A binder for this site on a bacterial organic solvent tolerance-like N-terminal domain faced a mixed chemical problem. Hydrophobic residues such as Leu65, Ile94 and Val119 lay among the acidic Glu6, Glu36 and Asp96 and the basic Arg8, so covering the nonpolar surface also meant accommodating charges. All structures and outcomes described here were predictions from a structural model and remain unverified.

The target sequence was: MSITLEERQPRTDMEITSIDFQADEAIITAEGNMGEYGRTYASYHLSYNAERTGGTYTAQGRGFLNADSMASGAAVGVWRREGSMLYMDELVNIHDGSQNLGKIVIDGLKRTMVMDVYVLS

The starting design, a 125-residue nanobody, was: QVQLQESGGGLVQAGGSLRLSCAASGRTSSLRTVGWFRQAPGKEREFVAAISLDTEITKYVDSVKGRFTISRDNSKNTVYLEMNSLKPEDTAVYYCGASERFVVYRTSESAYDYWGQGTQVTVSS

The two are predicted to dock like this:
């Protein structure tokens, strides 16, 4: 049995602007054009498992839609690392009440973040 | 709480043009997406085009790309569908729908909360 989710929008690419490695967590910031959510700036706060190869995270994002309005969202998720690649899955609550499942791939060597967004509601 | 009224339909020869309007009234400040759907006799309502009111990002069904253009006025209370190079298979009742959510890329009518009553477009050969 499989579950099919409708895409909220086409795949978007964002750029990693920093990774702040700390003893208990990593903080990743990113920005880019995130489609319907506008020019978005986001932060991801990753908690480590014991082996520092995965864990949970929280995230916050704000998108400039135009000169007068913004979108915002908050997420909780899980992450895992395979070498220089991070794979993150999240549940996102958007300010307008809609909710998404996000699938994110970060390439640490290229400083890129690829995001697929699916409709939950 | 939101009312939608389509206008601009009619009879046109193949190759001709029409401009449809969707006027929104009521509590319109919460609207984020407006879309056009159409329904031919005996068929289900199908997605045609949508626009994000804040970003103006648009989506079209493949069969109308390059022929139809969706836009909105500065007030965001009126959305237009400019239909060029019309074909007999474009014949349908055209409905506008509106959503309070970001749904430009969703093609299902279930993504939309408010609907107009429709305007007939007939394209003769």
């Amino acid at each position: 049995m499989s579950i099919t989710l409708e895409e909220r929008q086409p795949r978007t690419d964002m750029e990693i602007t920093s990774i702040d490695f700390q003893a208990d967590e990593a903080i990743i910031t990113a920005e880019g054009n995130m489609g319907e959510y506008g020019r978005t700036y986001a932060s991801y706060h990753l908690s480590y498992n014991a082996e520092r190869t995965g864990g949970t995270y929280t995230a916050q994002g704000r998108g400039f839609l135009n000169a007068d309005s913004m979108a915002s969202g908050a997420a909780v998720g899980v992450w895992r690392r395979e070498g220089s690649m991070l794979y993150m899955d999240e549940l996102v609550n958007i300010h307008d009440g809609s909710q998404n499942l996000g699938k994110i791939v970060i390439d640490g060597l290229k400083r890129t973040m690829v995001m697929d967004v699916y409709v939950l509601s | 709480q939101v009312q939608l009224q389509e206008s601009g339909g009619g009879l046109v020869q193949a190759g001709g043009s029409l401009r449809l309007s969707c006027a929104a009234s009521g509590r319109t400040s919460s609207l984020r997406t407006v879309g056009w759907f159409r329904q031919a006799p005996g068929k289900e309502r199908e997605f045609v085009a949508a626009i994000s009111l804040d970003t103006e990002i648009t989506k079209y069904v493949d069969s109308v790309k390059g022929r139809f253009t969706i836009s909105r006025d500065n007030s965001k209370n009126t959305v237009y569908l400019e239909m060029n190079s019309l074909k007999p298979e474009d014949t349908a009742v055209y409905y506008c729908g509106a959503s309070e959510r970001f749904v430009v890329y969703r093609t299902s009518e279930s993504a939309y909360d408010y609907w107009g009553q429709g305007t007939q477009v007939t394209v003769s050969s």

Numbering runs sequentially along each chain, with no antibody scheme, and every swap was in the binder. Initially, its CDR2 loop met target Gly35, Leu65 and Asn66, while CDR3 reached from target Glu6 and Pro10 across Glu36 to Asp96 and Ser98. This served as the first working design.

Swapping aspartate 54 to histidine and tyrosine 105 to serine placed predicted binding far below the working design. Asp54 had rested against target Leu65 and made a backbone hydrogen bond to Asn66, while Tyr105 had covered target Gln9, Pro10 and Glu36. Serine was probably too small to replace the ring, although the candidate had no reliable placement to show this.

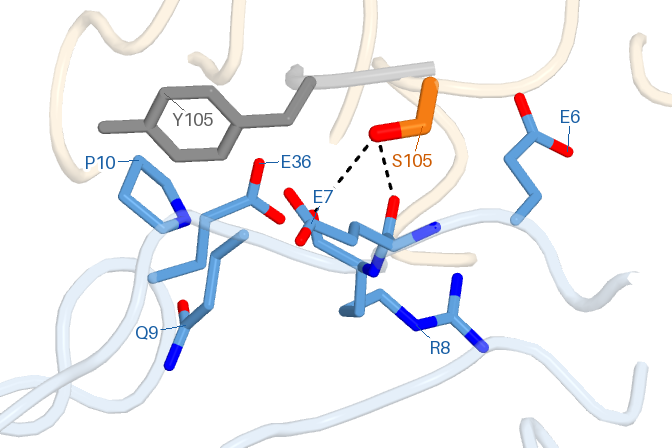
Tyrosine 105 to serine near target Gln9, Pro10 and Glu36, with the old side chain gray, the new one orange and target residues blue. In every panel, a dashed line is a polar contact in that particular model; the text follows the consensus of the predictions, so the two can differ.

With arginine 101 to threonine, tyrosine 105 to glutamate and serine 108 to arginine, predicted binding appeared greatly diminished. Arg101 had leaned on target Ser98, whereas Ser108 had no lasting partner. The model could not settle the complex, perhaps because Glu105 brought negative charge toward target Glu36.

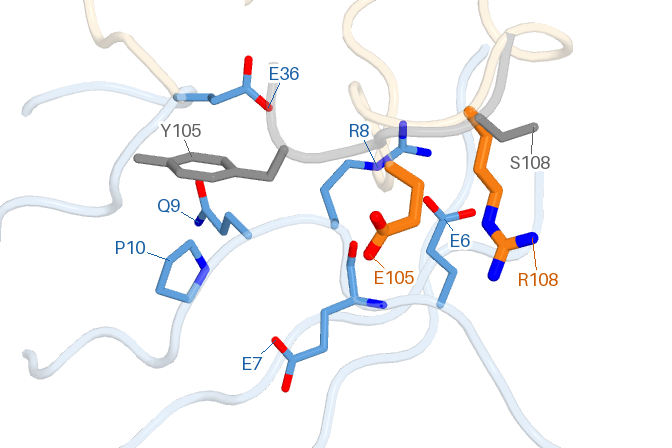
Tyrosine 105 to glutamate and serine 108 to arginine, overlaid on the earlier pose near target Gln9, Pro10 and Glu36.

Checked computationally, tyrosine 105 to phenylalanine with arginine 106 to asparagine looked like a major downgrade. Arg106 had formed a salt bridge with target Glu6 and lain against Val119, despite the like charge of Arg8 nearby. Neutral asparagine could not form that bridge, and phenylalanine lacked tyrosine's hydroxyl. Either loss might explain the uncertain placement.

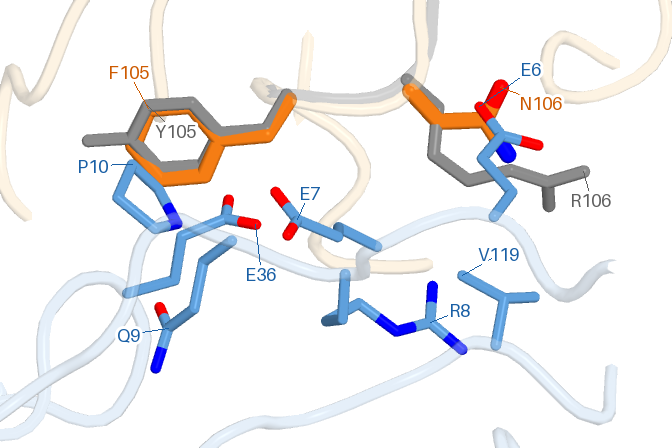
Tyrosine 105 to phenylalanine and arginine 106 to asparagine, overlaid on the earlier pose near target Glu6, Arg8 and Val119.

When arginine 101 to asparagine, valine 103 to leucine and tyrosine 105 to leucine were introduced, the predicted verdict was severe impairment. Val103 had only grazed target Arg8 and Glu36. No clear binding mode emerged, possibly because leucine could not reproduce the flat face of Tyr105.

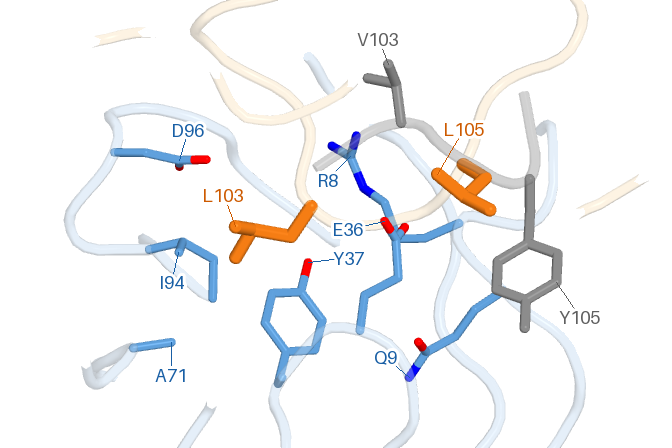
Valine 103 and tyrosine 105 to leucine, overlaid on the earlier pose near target Arg8, Gln9 and Glu36.

For glutamate 100 to lysine, valine 103 to proline and tyrosine 105 to threonine, the computed verdict was strongly unfavorable. Glu100 had only brushed target Asp96. A charge reversal, a constrained backbone and a lost ring arrived together, and the unresolved complex could not separate their effects.

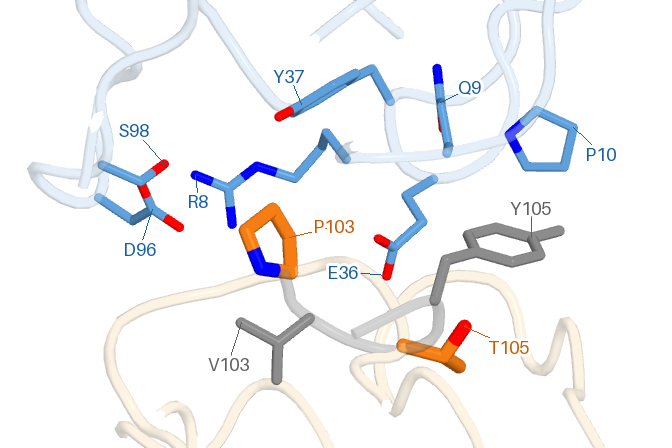
Tyrosine 105 to threonine and valine 103 to proline, overlaid on the earlier pose near target Arg8, Pro10 and Glu36.

Swapping serine 52 to alanine, aspartate 54 to glycine and glutamate 109 to alanine placed predicted binding above the working design. Gly54 gave up contact with target Leu65 but kept the backbone bond to Asn66. Position 52 lost a faint touch on target Glu36, and 109 remained unengaged. Elsewhere, binder Arg32 gained a hydrogen bond to target His95 and contact with Asp96, while binder Phe102 reached target Ile94. Shedding two acids may have suited this acidic site, though no swap was isolated. All three were carried forward.

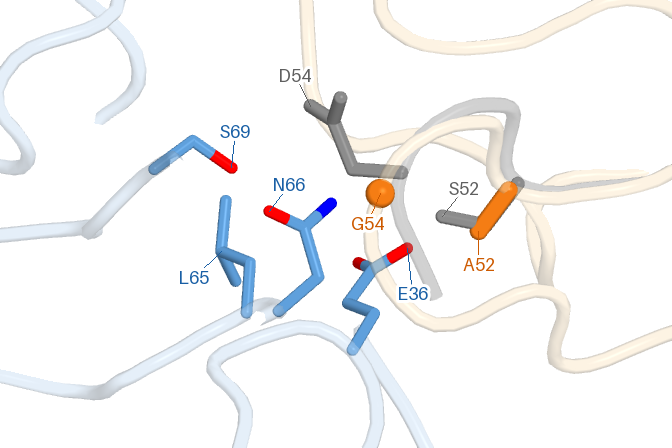
Aspartate 54 to glycine and serine 52 to alanine near target Glu36, Leu65 and Asn66.

In the presence of arginine 32 to serine, valine 104 to arginine and arginine 106 to methionine, predicted binding fell sharply. Val104 had held target Glu36 through packing and a backbone hydrogen bond. No dependable pose remained, perhaps because arginine crowded that spot while the partners of target His95 and Glu6 were removed.

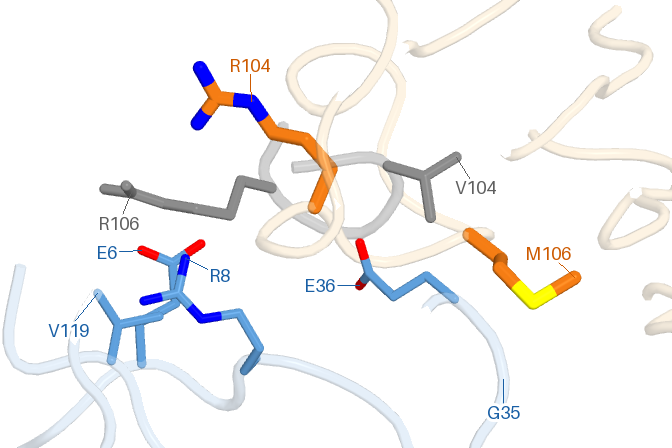
Valine 104 to arginine and arginine 106 to methionine near target Glu6, Glu36 and Val119.

In the model, arginine 32 to glycine, phenylalanine 102 to tyrosine and arginine 106 to glycine looked like a steep downgrade. Phe102 had nestled among target Glu36, Tyr37, Leu65, Ala71, Ile94, His95 and Asp96, with backbone bonds to Arg8 and Asp96. A hydroxyl might have fitted poorly there, but losing both arginines could equally explain the ill-defined complex.

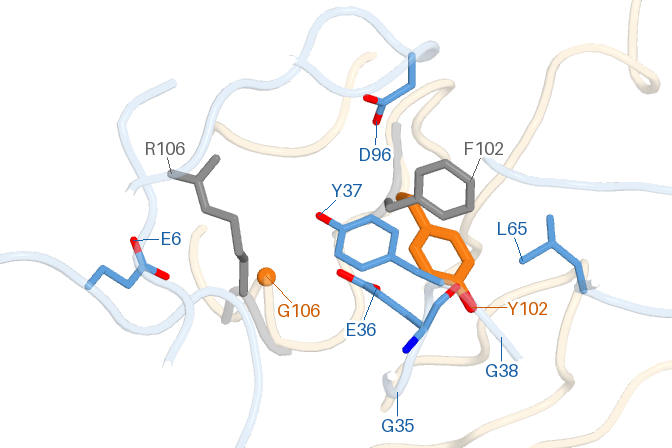
Phenylalanine 102 to tyrosine and arginine 106 to glycine, overlaid on the earlier pose near target Glu6, Tyr37 and Leu65.

Once glycine 54 to arginine, phenylalanine 102 to isoleucine and valine 104 to isoleucine were introduced, the prediction was heavy impairment. Bulk was added beside target Asn66 and Glu36, while the ring among Tyr37, Leu65 and Ile94 was removed. Placement became uncertain, suggesting that hydrophobicity without the matching shape was insufficient.

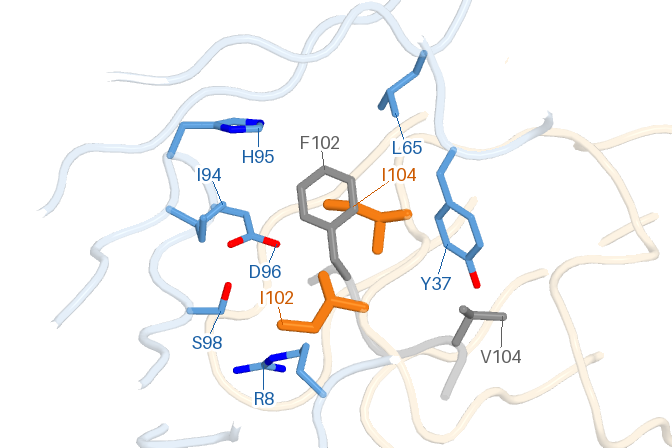
Phenylalanine 102 and valine 104 to isoleucine near target Tyr37, Leu65 and Ile94.

Looking at isoleucine 57 to valine with valine 103 to glutamine, the predicted verdict was favorable. Val57 kept the contact with target Gly35 and added Glu36. Gln103 made a backbone hydrogen bond to target Glu36, which valine had scarcely reached. Both loops thus appeared to sit better around one residue, and the pair joined the working design.

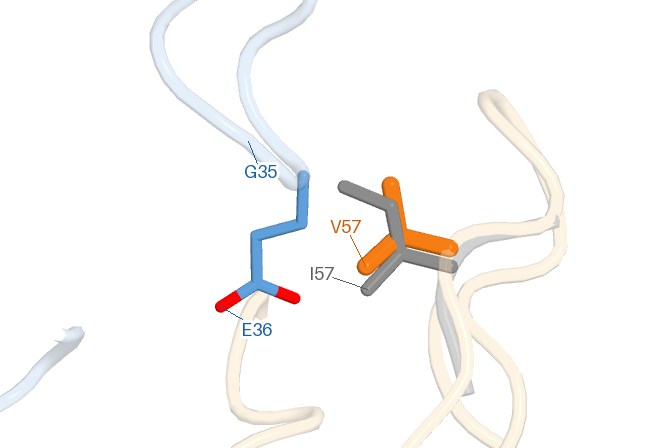
Isoleucine 57 to valine beside target Gly35 and Glu36.

Valine 104 to histidine with arginine 106 to leucine put predicted binding far beneath the working design. Leucine might have suited target Val119 but could not pair with Glu6, and histidine placed a ring where compact valine had met target Glu36. The model found no convincing arrangement to test either explanation.

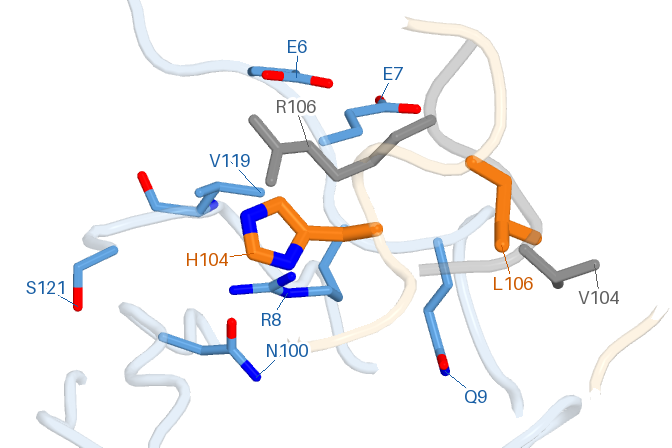
Valine 104 to histidine and arginine 106 to leucine, overlaid on the earlier pose near target Glu6, Arg8 and Val119.

With glutamate 100 to aspartate, valine 104 to lysine and tyrosine 105 to histidine, modelled binding appeared much weaker. Tyr105 by now lay across target Arg8, Gln9 and Pro10, where histidine offered a smaller, more polar ring. Lysine might have attracted target Glu36, yet the complex never settled.

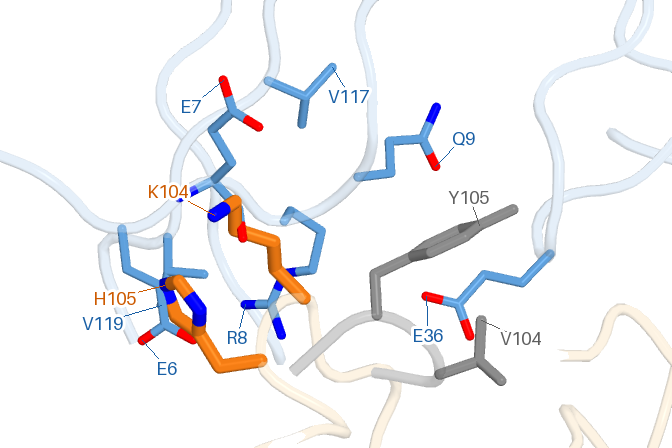
Valine 104 to lysine and tyrosine 105 to histidine, overlaid on the earlier pose near target Arg8, Gln9 and Glu36.

Checked computationally, arginine 32 to leucine with arginine 101 to lysine looked about even. Leu32 lost the hydrogen bond to target His95 but still touched Asp96. Lys101, like arginine, rested on target Asp96 and Ser98, and binder Ala52 gained contact with target Glu36. The His95 bond therefore seemed dispensable in this combination. The working design kept both arginines.

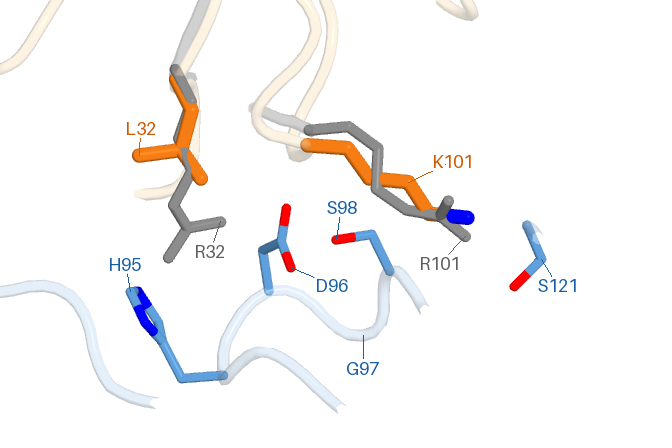
Arginine 101 to lysine and arginine 32 to leucine near target His95, Asp96 and Ser98.

Introducing glycine 54 to leucine, phenylalanine 102 to isoleucine and glutamine 103 to asparagine brought a large predicted impairment. Leu54 reached target Leu65, binder Tyr105 regained target Glu36, and the backbone bonds at 54 and 103 survived. However, Ile102 lost the bond to target Arg8 and packing against Ala71, Ile94, His95 and Asp96, while binder Arg32 disengaged. The smaller side chain probably left the pocket underfilled.

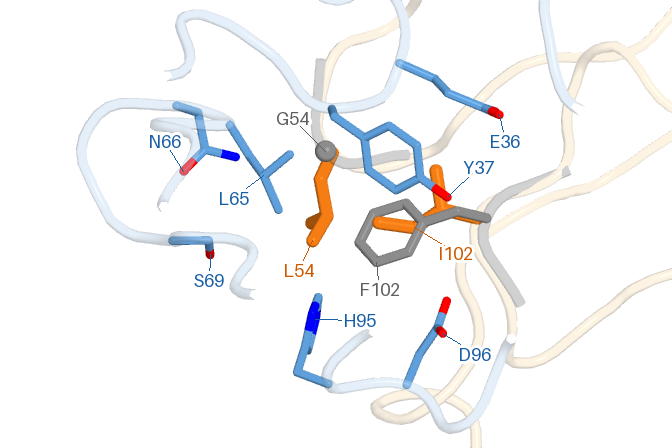
Phenylalanine 102 to isoleucine and glycine 54 to leucine near target Tyr37, Leu65 and Asn66.

For phenylalanine 102 to valine, valine 104 to threonine and tyrosine 105 to phenylalanine, the computed verdict was very unfavorable. Val102 kept both backbone bonds but packed only against target Glu36 and Tyr37. Thr104 traded packing for another hydrogen bond to target Glu36, and Phe105 exchanged target Arg8 for Glu36. Binder Arg32 again disengaged, and binder Val57 left target Gly35. The extra bond apparently could not repay the lost packing.

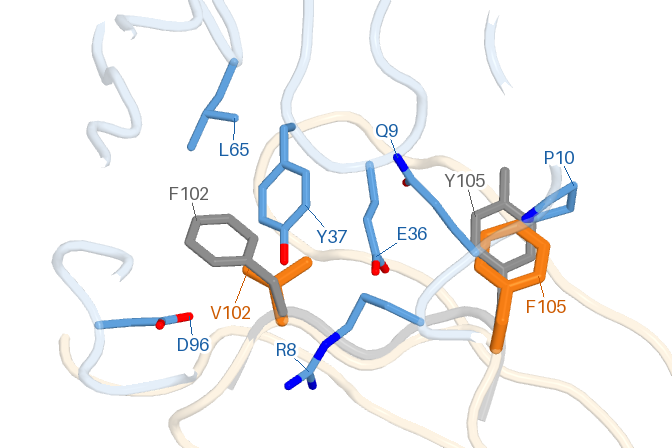
Phenylalanine 102 to valine and tyrosine 105 to phenylalanine near target Pro10, Glu36 and Tyr37.

Phenylalanine 102 to leucine with arginine 106 to glutamate ranked far below the working design in predicted binding. Leucine offered less surface to target Tyr37, Leu65 and Ile94. Glutamate might have welcomed target Arg8, but probably turned attraction to Glu6 into repulsion. No trustworthy pose was found.

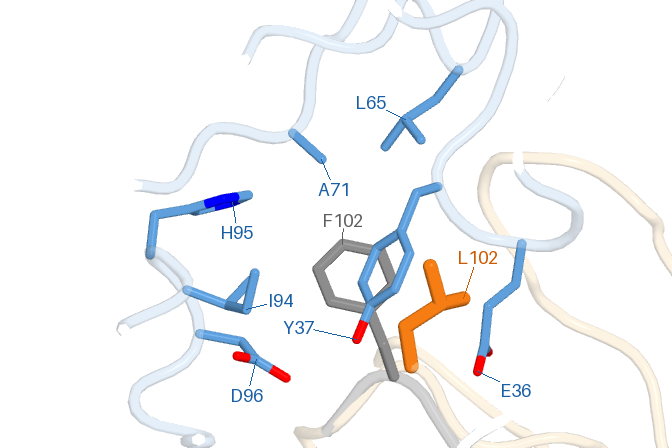
Phenylalanine 102 to leucine, overlaid on the earlier pose near target Tyr37, Leu65 and Ile94.

With glycine 54, valine 104 and tyrosine 105 all swapped to asparagine, predicted binding appeared drastically reduced. Small polar amides were likely poor substitutes for the packing against target Glu36 and Arg8 through Pro10, though the candidate's position was too uncertain to tell.

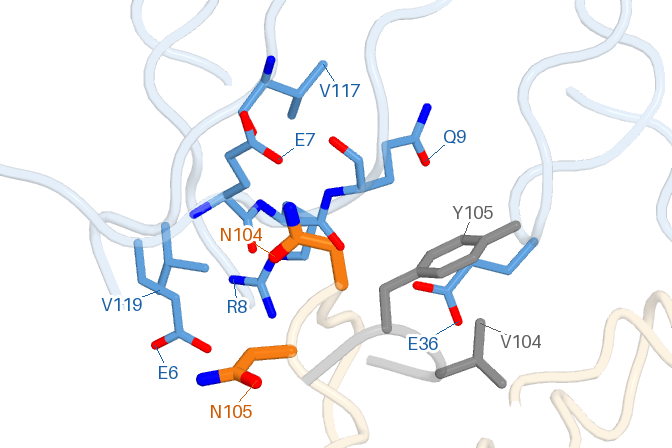
Valine 104 and tyrosine 105 to asparagine, overlaid on the earlier pose near target Arg8, Gln9 and Glu36.

The best design overall carried Ala52, Gly54, Val57, Gln103 and Ala109. Its predicted binding was far better than the start's, and its modelled interface was moderately confident.

Its sequence was: QVQLQESGGGLVQAGGSLRLSCAASGRTSSLRTVGWFRQAPGKEREFVAAIALGTEVTKYVDSVKGRFTISRDNSKNTVYLEMNSLKPEDTAVYYCGASERFQVYRTSASAYDYWGQGTQVTVSS

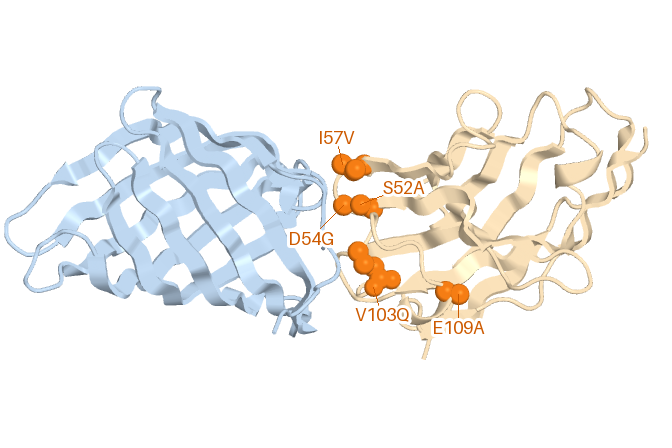
The final complex, with the target pale blue, the binder pale orange and side chains differing from the start as orange spheres.

The predictions favored an interface carried by CDR3. Binder position 102 suited phenylalanine, filling the pocket around target Tyr37, Leu65, Ala71 and Ile94. Position 104 suited compact valine against target Glu36, 105 suited tyrosine over target Arg8 through Pro10, and 106 suited arginine, paired with target Glu6 beside Val119. Every candidate altering any of these four fared far worse, although none changed one alone.

Around that core, the predictions favored backbone hydrogen bonds from Gly54 to target Asn66 and Gln103 to target Glu36, with small side chains at binder positions 52, 57 and 109. Near target Asp96, they tolerated leucine at 32 together with lysine at 101. They argued against shrinking the rings at 102 and 105, adding bulk or polarity at 104, and removing or reversing the positive charge at 106.